Scientist: The target is a bacterial polyketide cyclase/dehydrase: MTTSWSRSYCQEITASPEKVWAVLADVSTWKEWNAGVEAIEIEGAFASGVWFSMVLPDNEVFRSQLIDVSVPLHFVDATWIGETVVRVTHSIEPLPMDRCRVTFTANAEGPEAQDIGDGASADFPEVLVSLAMYVEKR

The starting design is a 66-residue minibinder: SPSIALPLSERKADPDDPRAIAQAEREARELEAKGIESLTGGQRVLLFMLRRFLERAAEHRAERRR

Modelled complex:
């Protein structure tokens, strides 16, 4: 039986949507603000259909696919964990005075979706705060 | 640099392979030793996958002993 699960976290950032997008779409920056990323390699442009690999601090690797890229508003990646898929939507909502709100939404579907989704999204609040600090300092 | 091994999301572990079981046990213990609250999201998912594999491997061995 298929199970679904979803959770969202958001963070206001004192920077333009375009500035935040430039950081998110440049995967070489991810290790600087996301503690879960030791290294990352993308297999092409930052575009729908392109795969990337994230090396964890333990040298284990997850492989994910960009499945929707809508510049500069959002992108979605998908990671298959057994028969369960975790999709993470990264959305940027413009706010007045060169600010924005960034939301990470994890959706998990399939066996053990709740446990897998809860684990995968557990550090999103810290990751979002770190993203804000990284972007605002530049 | 990127790993040259297959990504964890693409690996399949044989529940009858003693080396796979021993490696999974070692990896799970290393993550547990760090403390669950200190793990990143990816590490939490990894630990869940390792524990799930070990549970299924134990069930598989019990079924074969009948």
């Amino acid at each position: 039986m298929t199970t679904s699960w979803s959770r969202s976290y958001c963070q206001e950032i004192t920077a333009s949507p375009e500035k935040v997008w430039a950081v998110l779409a440049d995967v070489s920056t991810w290790k600087e603000w996301n503690a879960g990323v030791e290294a990352i390699e993308i297999e092409g442009a930052f575009a729908s259909g392109v795969w990337f690999s994230m090396v964890l601090p333990d040298n284990e690797v997850f492989r994910s696919q960009l499945i929707d890229v809508s510049v500069p508003l959002h992108f979605v990646d998908a990671t298959w964990i057994g028969e369960t898929v975790v999709r993470v939507t990264h959305s940027i909502e413009p706010l007045p005075m060169d600010r924005c709100r960034v939301t990470f939404t994890a959706n998990a579907e399939g066996p053990e979706a709740q446990d897998i989704g809860d684990g995968a999204s557990a550090d999103f609040p810290e990751v979002l705060v770190s993203l804000a600090m990284y972007v605002e300092k530049r | 640099s990127p790993s040259i091994a297959l990504p964890l999301s693409e690996r399949k572990a044989d529940p009858d392979d003693p080396r796979a079981i021993a490696q999974a046990e070692r990896e799970a213990r290393e993550l547990e030793a760090k403390g669950i609250e200190s793990l990143t999201g990816g590490q939490r998912v990894l630990l869940f996958m390792l524990r799930r594999f070990l549970e299924r491997a134990a069930e598989h061995r019990a079924e074969r002993r009948r």

Where do they meet?

Colleague: The site spans the target's strand residues E60 to R63 and T79 to I81, a helix running through D115 to D123, and loops carrying A35, G36, P57, D58 and E112. The binder lays a loop, residues 7 to 11, along the strand at V61, while its second helix covers the rest. All structures and binding changes here come from computer prediction, with nothing measured in a lab.

Scientist: The first step changes the binder by L8F, L31I, Q43N and R44E. What happens?

Colleague: Binding is predicted to diminish sharply. In the start, L8 lies against target F62 and R44 against target G119 and A122, while L31 and Q43 only graze the site. The variant has no reliable placement. Glutamate at 44 may be repelled by the acidic target helix, but any of the changes could contribute.

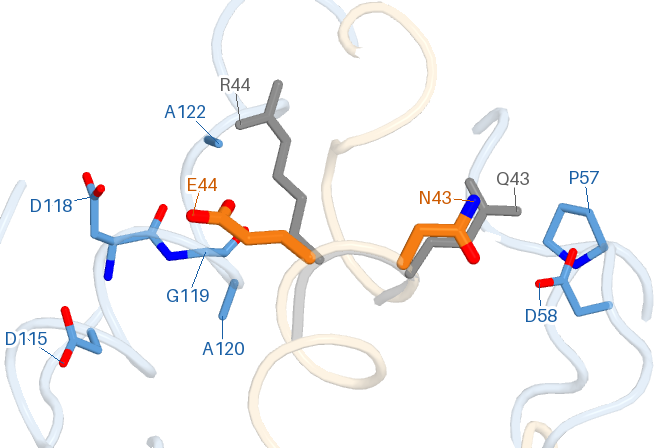
R44E and Q43N, overlaid on the earlier pose near target D58, G119 and A122, with old side chains gray, new ones orange and target residues blue. Only one of the repeated predictions is pictured each time, with dashes for its possible hydrogen bonds; the discussion ignores those that don't recur across predictions.

Scientist: What about L46H alone, in the second helix?

Colleague: By the model, it is far less likely to bind. Leucine rests against target E60, and with histidine no dependable complex emerges. Losing a nonpolar surface may be costly in this setting.

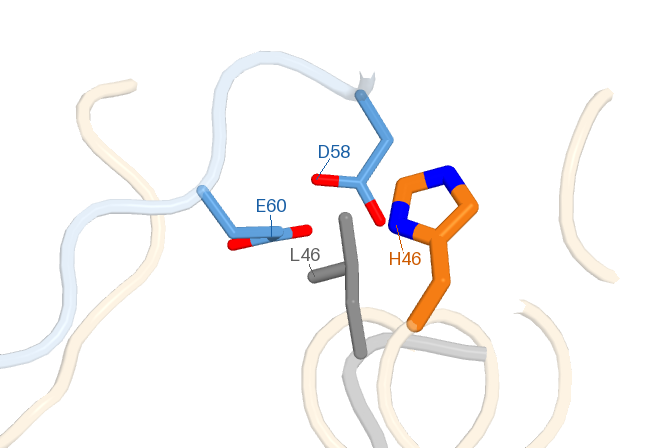
L46H beside target D58 and E60.

Scientist: And S9N, in the loop?

Colleague: That is predicted to boost binding, and it becomes the incumbent, the design to beat. Serine hydrogen-bonds to the backbone of target R63. Asparagine keeps that bond, adds one to the backbone of target W80 and touches F62. Its longer amide plausibly ties two target strands to the loop. Binder L46 also gains contact with target D58.

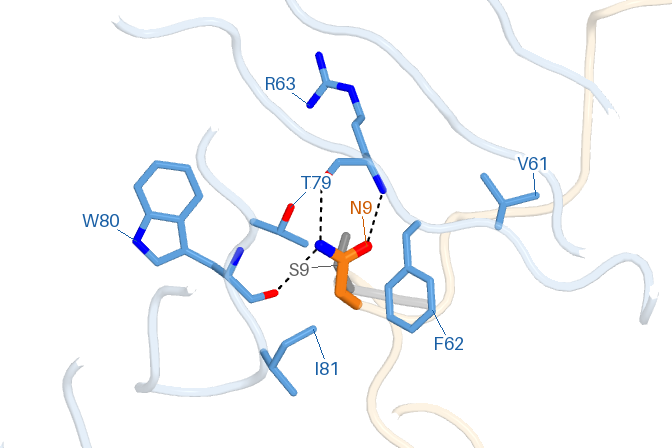
S9N among target F62, R63 and W80.

Scientist: With N9 in place, how does L46H fare?

Colleague: Again the model makes binding much less likely. L46 now touches target D58 as well as E60, and replacing it leaves the binder without a convincing position. N9 alone does not make room for this change.

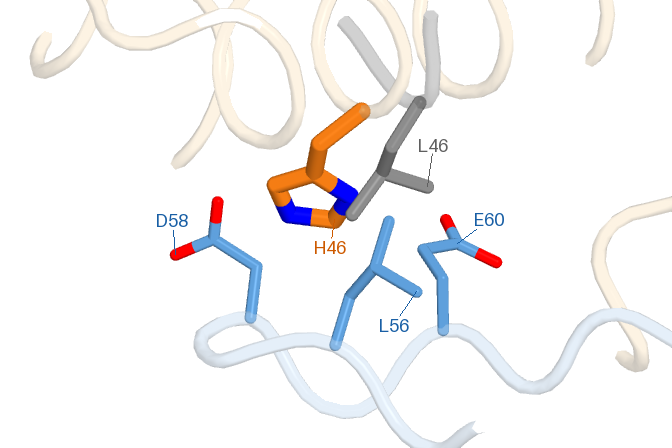
L46H near target L56, D58 and E60.

Scientist: Next are N9Y, L31Q, Q43W and V45M.

Colleague: Together they are predicted to diminish binding greatly. No trustworthy pose remains. Tyrosine removes the N9 amide, tryptophan replaces a glutamine that in the incumbent hydrogen-bonds to target D58, and methionine may crowd the space V45 fills between target F62, I81 and A120. L31 is peripheral, but the effects cannot be separated.

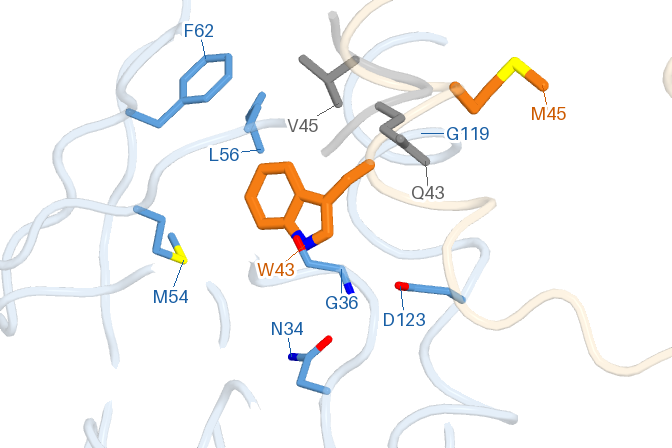
Q43W and V45M near target L56, F62 and G119.

Scientist: What does T40V do, just before the second helix?

Colleague: Predicted binding stays about level, so the incumbent stands. Valine is nearly threonine's shape and touches the same target residues, A35 and G36, which suggests the hydroxyl is dispensable. Binder V45 picks up target G119, to no clear benefit.

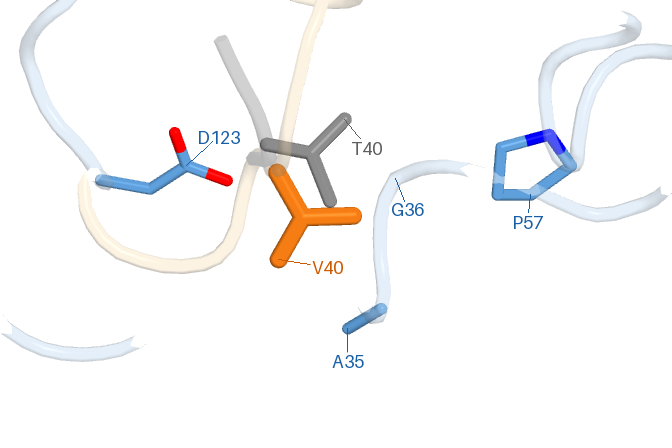
T40V next to target A35 and G36.

Scientist: How about A5V, E10D, Q43E and R44A?

Colleague: This variant is far less likely to bind, by the model, which cannot place it with confidence. A5 has no steady partner to lose. However, aspartate shortens the side chain that forms E10's salt bridge to target R63, Q43E puts an acid beside target D58, and alanine removes most of R44's contact surface. Each is a plausible cost.

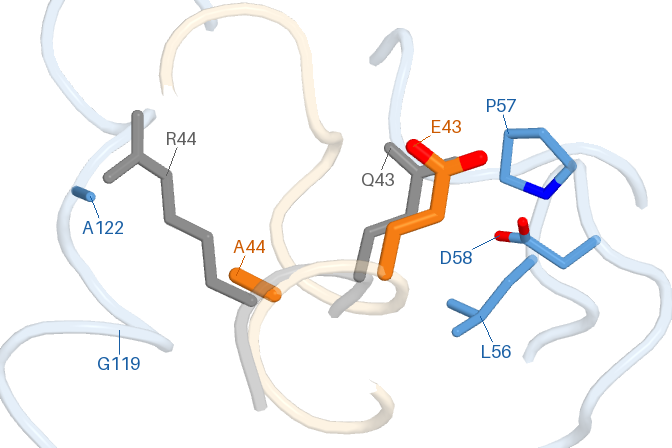
R44A and Q43E, overlaid on the earlier pose near target D58, G119 and A122.

Scientist: Take L8Y, E10G, L31A and G42R.

Colleague: They are predicted to diminish binding steeply. Arginine at 42 reaches target M54, L56 and F62, where glycine hardly touches anything. But Y8 meets target E60 in place of L8's contact with F62 and backbone bond to V61. G10 loses the salt bridge, A31 loses a faint contact, and N9 lets go of target W80. The new helix contacts apparently cannot make up for a loosened loop.

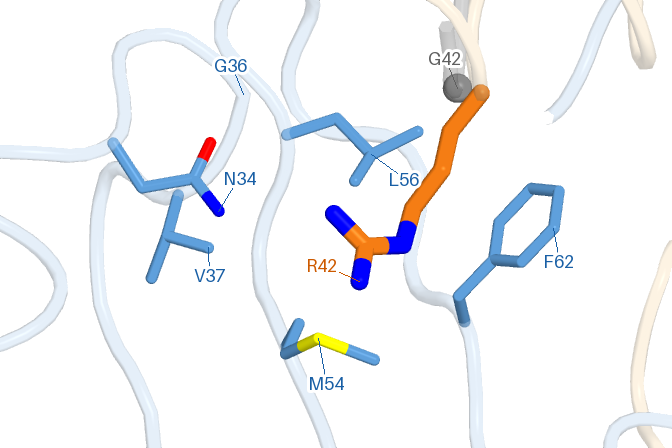
G42R against target M54, L56 and F62.

Scientist: What comes of R29A, T40V, L46H and R56E together?

Colleague: The combination is predicted to boost binding, and all four changes enter the new incumbent. V40 now touches target P57 as well as A35 and G36. H46 keeps the contact with target E60, though not D58. Binder L8, V45 and R52 gain contact with target E60, G119 and E112 respectively, while binder K34 loses a salt bridge to D58.

Scientist: How does that square with L46H on its own?

Colleague: Its effect evidently depends on context, and T40V alone is neutral. Binder positions 29 and 56 have no steady target contact before or after, so they might act through the binder's fold or charge. The contacts don't settle it, and no single change earns the credit.

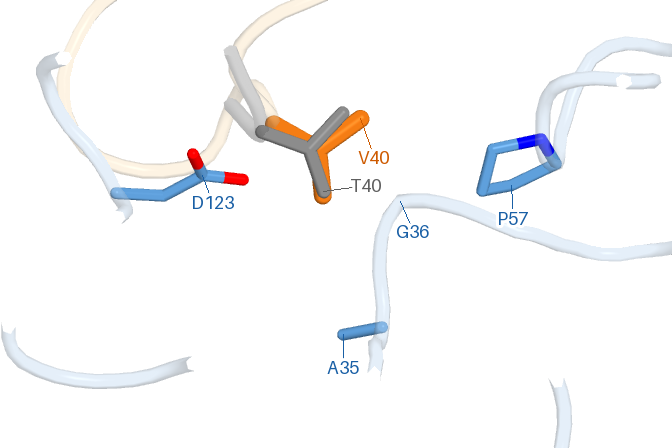
T40V beside target A35, G36 and P57.

Scientist: And R19E, in the first helix?

Colleague: Predicted binding is essentially unchanged, and R19 stays. Neither side chain makes steady contact with the target. Making the binder more negative is therefore not enough by itself, at least here.

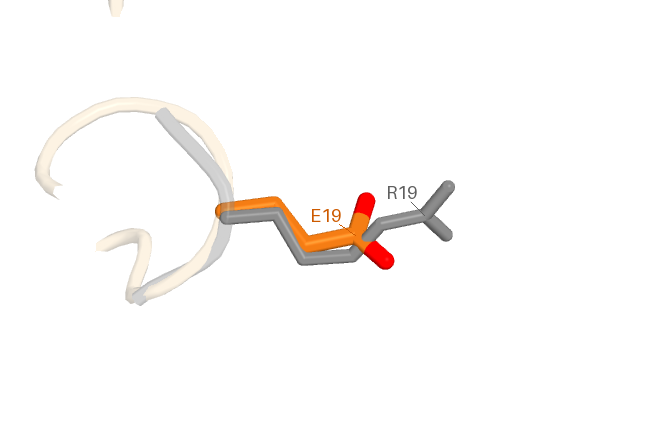
R19E, with no target residue close enough to draw.

Scientist: Now P7K, R44L, F48N and R52H.

Colleague: The model rates this far less likely to bind, and offers no credible arrangement. In the incumbent, P7 lies along target V61 to R63, R44 covers G119 and A122, F48 spreads over E112, D115 and I116, and R52 forms a salt bridge with E112. Giving up a rigid proline, a broad aromatic face and both positive charges on that helix patch probably removes too much support.

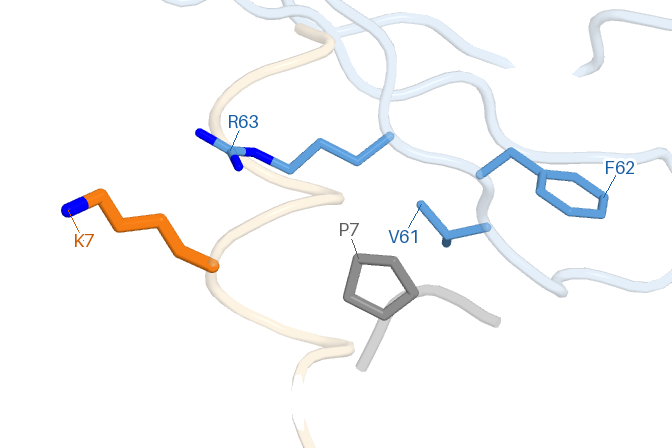
P7K, overlaid on the earlier pose by target V61, F62 and R63.

Scientist: What of A5L, L8M, E10L and R44Q?

Colleague: A large drop in binding is predicted, with the pose left uncertain. A5 only brushes target V61, and methionine is a fairly mild substitute for L8. But leucine cannot replace E10's salt bridge to target R63, and glutamine lacks R44's charge. Those are reasonable suspects, though neither is isolated.

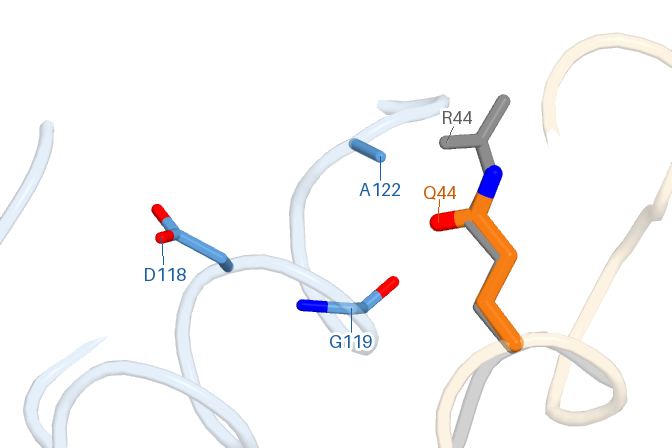
R44Q, overlaid on the earlier pose near target D118, G119 and A122.

Scientist: Suppose we take R11K, V40L, G41S and F48M.

Colleague: These are predicted to diminish binding heavily. The binder shifts: K11 lacks arginine's salt bridge to target E60, L40 leaves the target's loops, and S41 loses glycine's backbone hydrogen bond to target D123. Of F48's partners, M48 retains only target I116. Even modest substitutions, taken together, seem to upset a close fit.

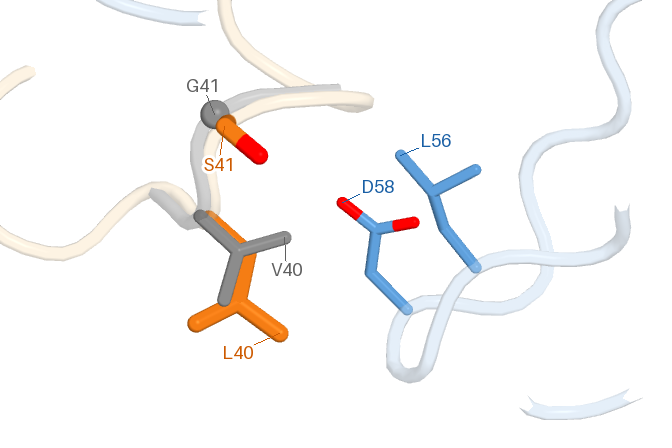
G41S and V40L near target L56 and D58, with the old binder overlaid on the new pose.

Scientist: And L8V, R11I, V40I and H46I?

Colleague: Binding becomes much less likely, by the model. I40 adds contact with target L56, and I46 with target F62. Yet V8 loses the backbone bond to target V61 and merely skims W80, while binder N9 forms a backbone bond with target G82. The salt bridges from positions 10 and 11 both disappear. The loop seems to have slipped, and extra nonpolar contact does not compensate.

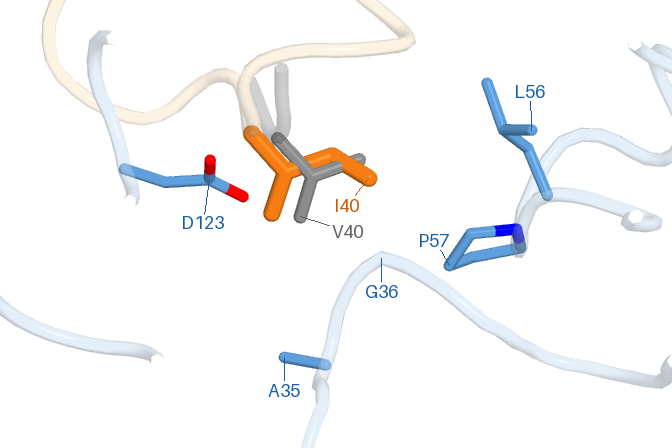
V40I among target A35, G36, L56 and P57.

Scientist: Then L8A, R11K, R44W and F48I?

Colleague: They too are predicted to diminish binding severely, and no well-defined complex results. Alanine lacks L8's reach toward target F62, and lysine may not reproduce R11's pairing with target E60. Against the target helix, tryptophan trades R44's charge for bulk and isoleucine replaces F48's flat ring. Both ends of the interface may suffer.

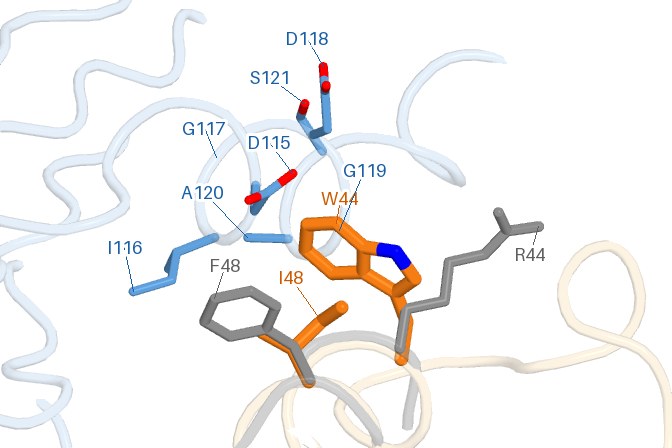
R44W and F48I, overlaid on the earlier pose along target D115, I116 and G119.

Scientist: What does P7L do by itself?

Colleague: It makes the design far less likely to bind, according to the model. Proline contacts target V61, F62 and R63, whereas leucine holds none of them. Neighboring L8 also loses its contacts, including the backbone bond to V61, and binder S3 and A5 meet target E60 instead. Proline's ring probably shapes the loop for strand pairing, which would fit the result with lysine there too.

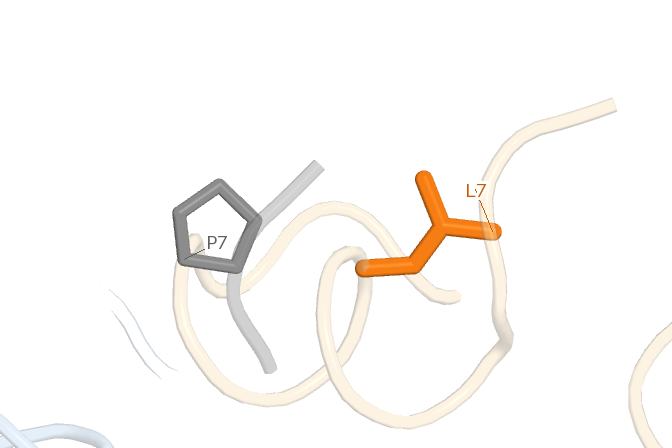
P7L, with the old binder overlaid on the new pose and no target residue close enough to draw.

Scientist: And R44Y alone?

Colleague: It is predicted to diminish binding, plainly though not drastically. Tyrosine still rests on target G119 and A122. Elsewhere, H46 gains a hydrogen bond to target D58 and L8 loses touch with E60. The local contacts don't explain the decline. Arginine's charge may suit this acidic helix, since every replacement tried lacks it, but no steady salt bridge supports that idea.

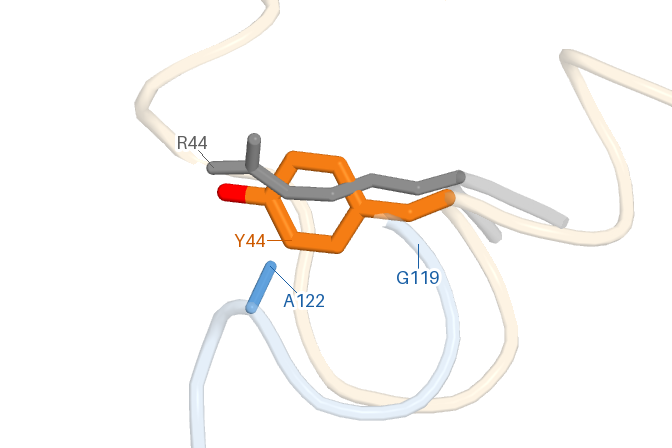
R44Y against target G119 and A122.

Scientist: What about A5M, L8K, N9V and E10W?

Colleague: The predicted result is greatly diminished binding, with no pose to rely on. A5 is marginal, but lysine brings a charge to L8's spot by target F62, valine cannot make N9's side-chain hydrogen bonds, and tryptophan cannot form E10's salt bridge. The loop probably loses several holds at once.

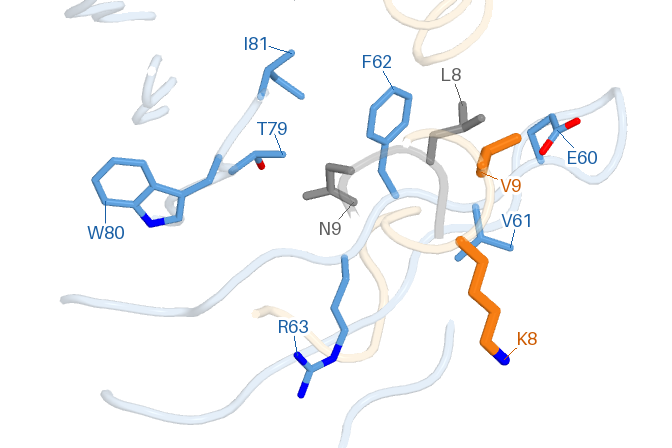
L8K and N9V, overlaid on the earlier pose near target V61, F62, R63 and W80.

Scientist: Which design comes out best overall?

Colleague: The incumbent carrying S9N, R29A, T40V, L46H and R56E. By the model, it is far more likely to bind than the start, and its interface is predicted with confidence. Its sequence is: SPSIALPLNERKADPDDPRAIAQAEREAAELEAKGIESLVGGQRVHLFMLRRFLEEAAEHRAERRR

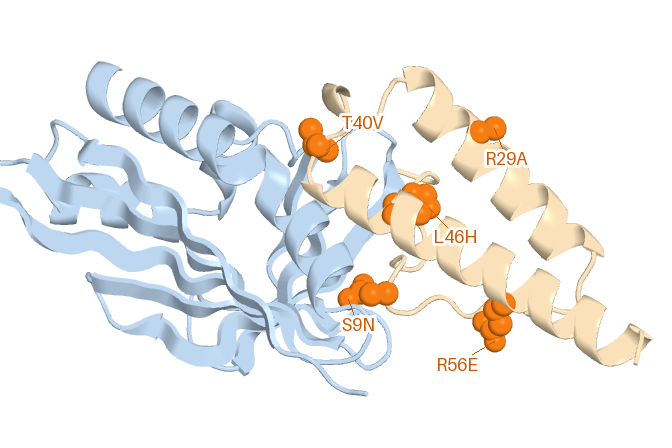
The final complex, with the target pale blue, the binder pale orange and side chains that differ from the start as orange spheres.

Scientist: So what does this target want from a binder?

Colleague: The predictions favor a loop held closely against the target's strand. That means proline at binder position 7, leucine at 8 with its backbone bonded to target V61, and asparagine at 9 reaching the backbones of target R63 and W80. Binder E10 and R11 supply opposite charges to target R63 and E60.

In and around the second helix, they favor compact valine or threonine at 40, glycine at 41 by target D123, and arginine at 44. Nonpolar V45 and M49 cover target F62 and I81, aromatic F48 covers I116, and R52 pairs with E112. Support for P7, N9 and R44 comes from single changes, while most of the rest is inferred from contacts and grouped changes. Histidine at 46 is favored only in the company of A29, V40 and E56.

They argue against reshaping the loop, giving up its salt bridges or removing the charge at 44, and against adding bulk for extra contacts at the cost of the loop's pairing with the strand.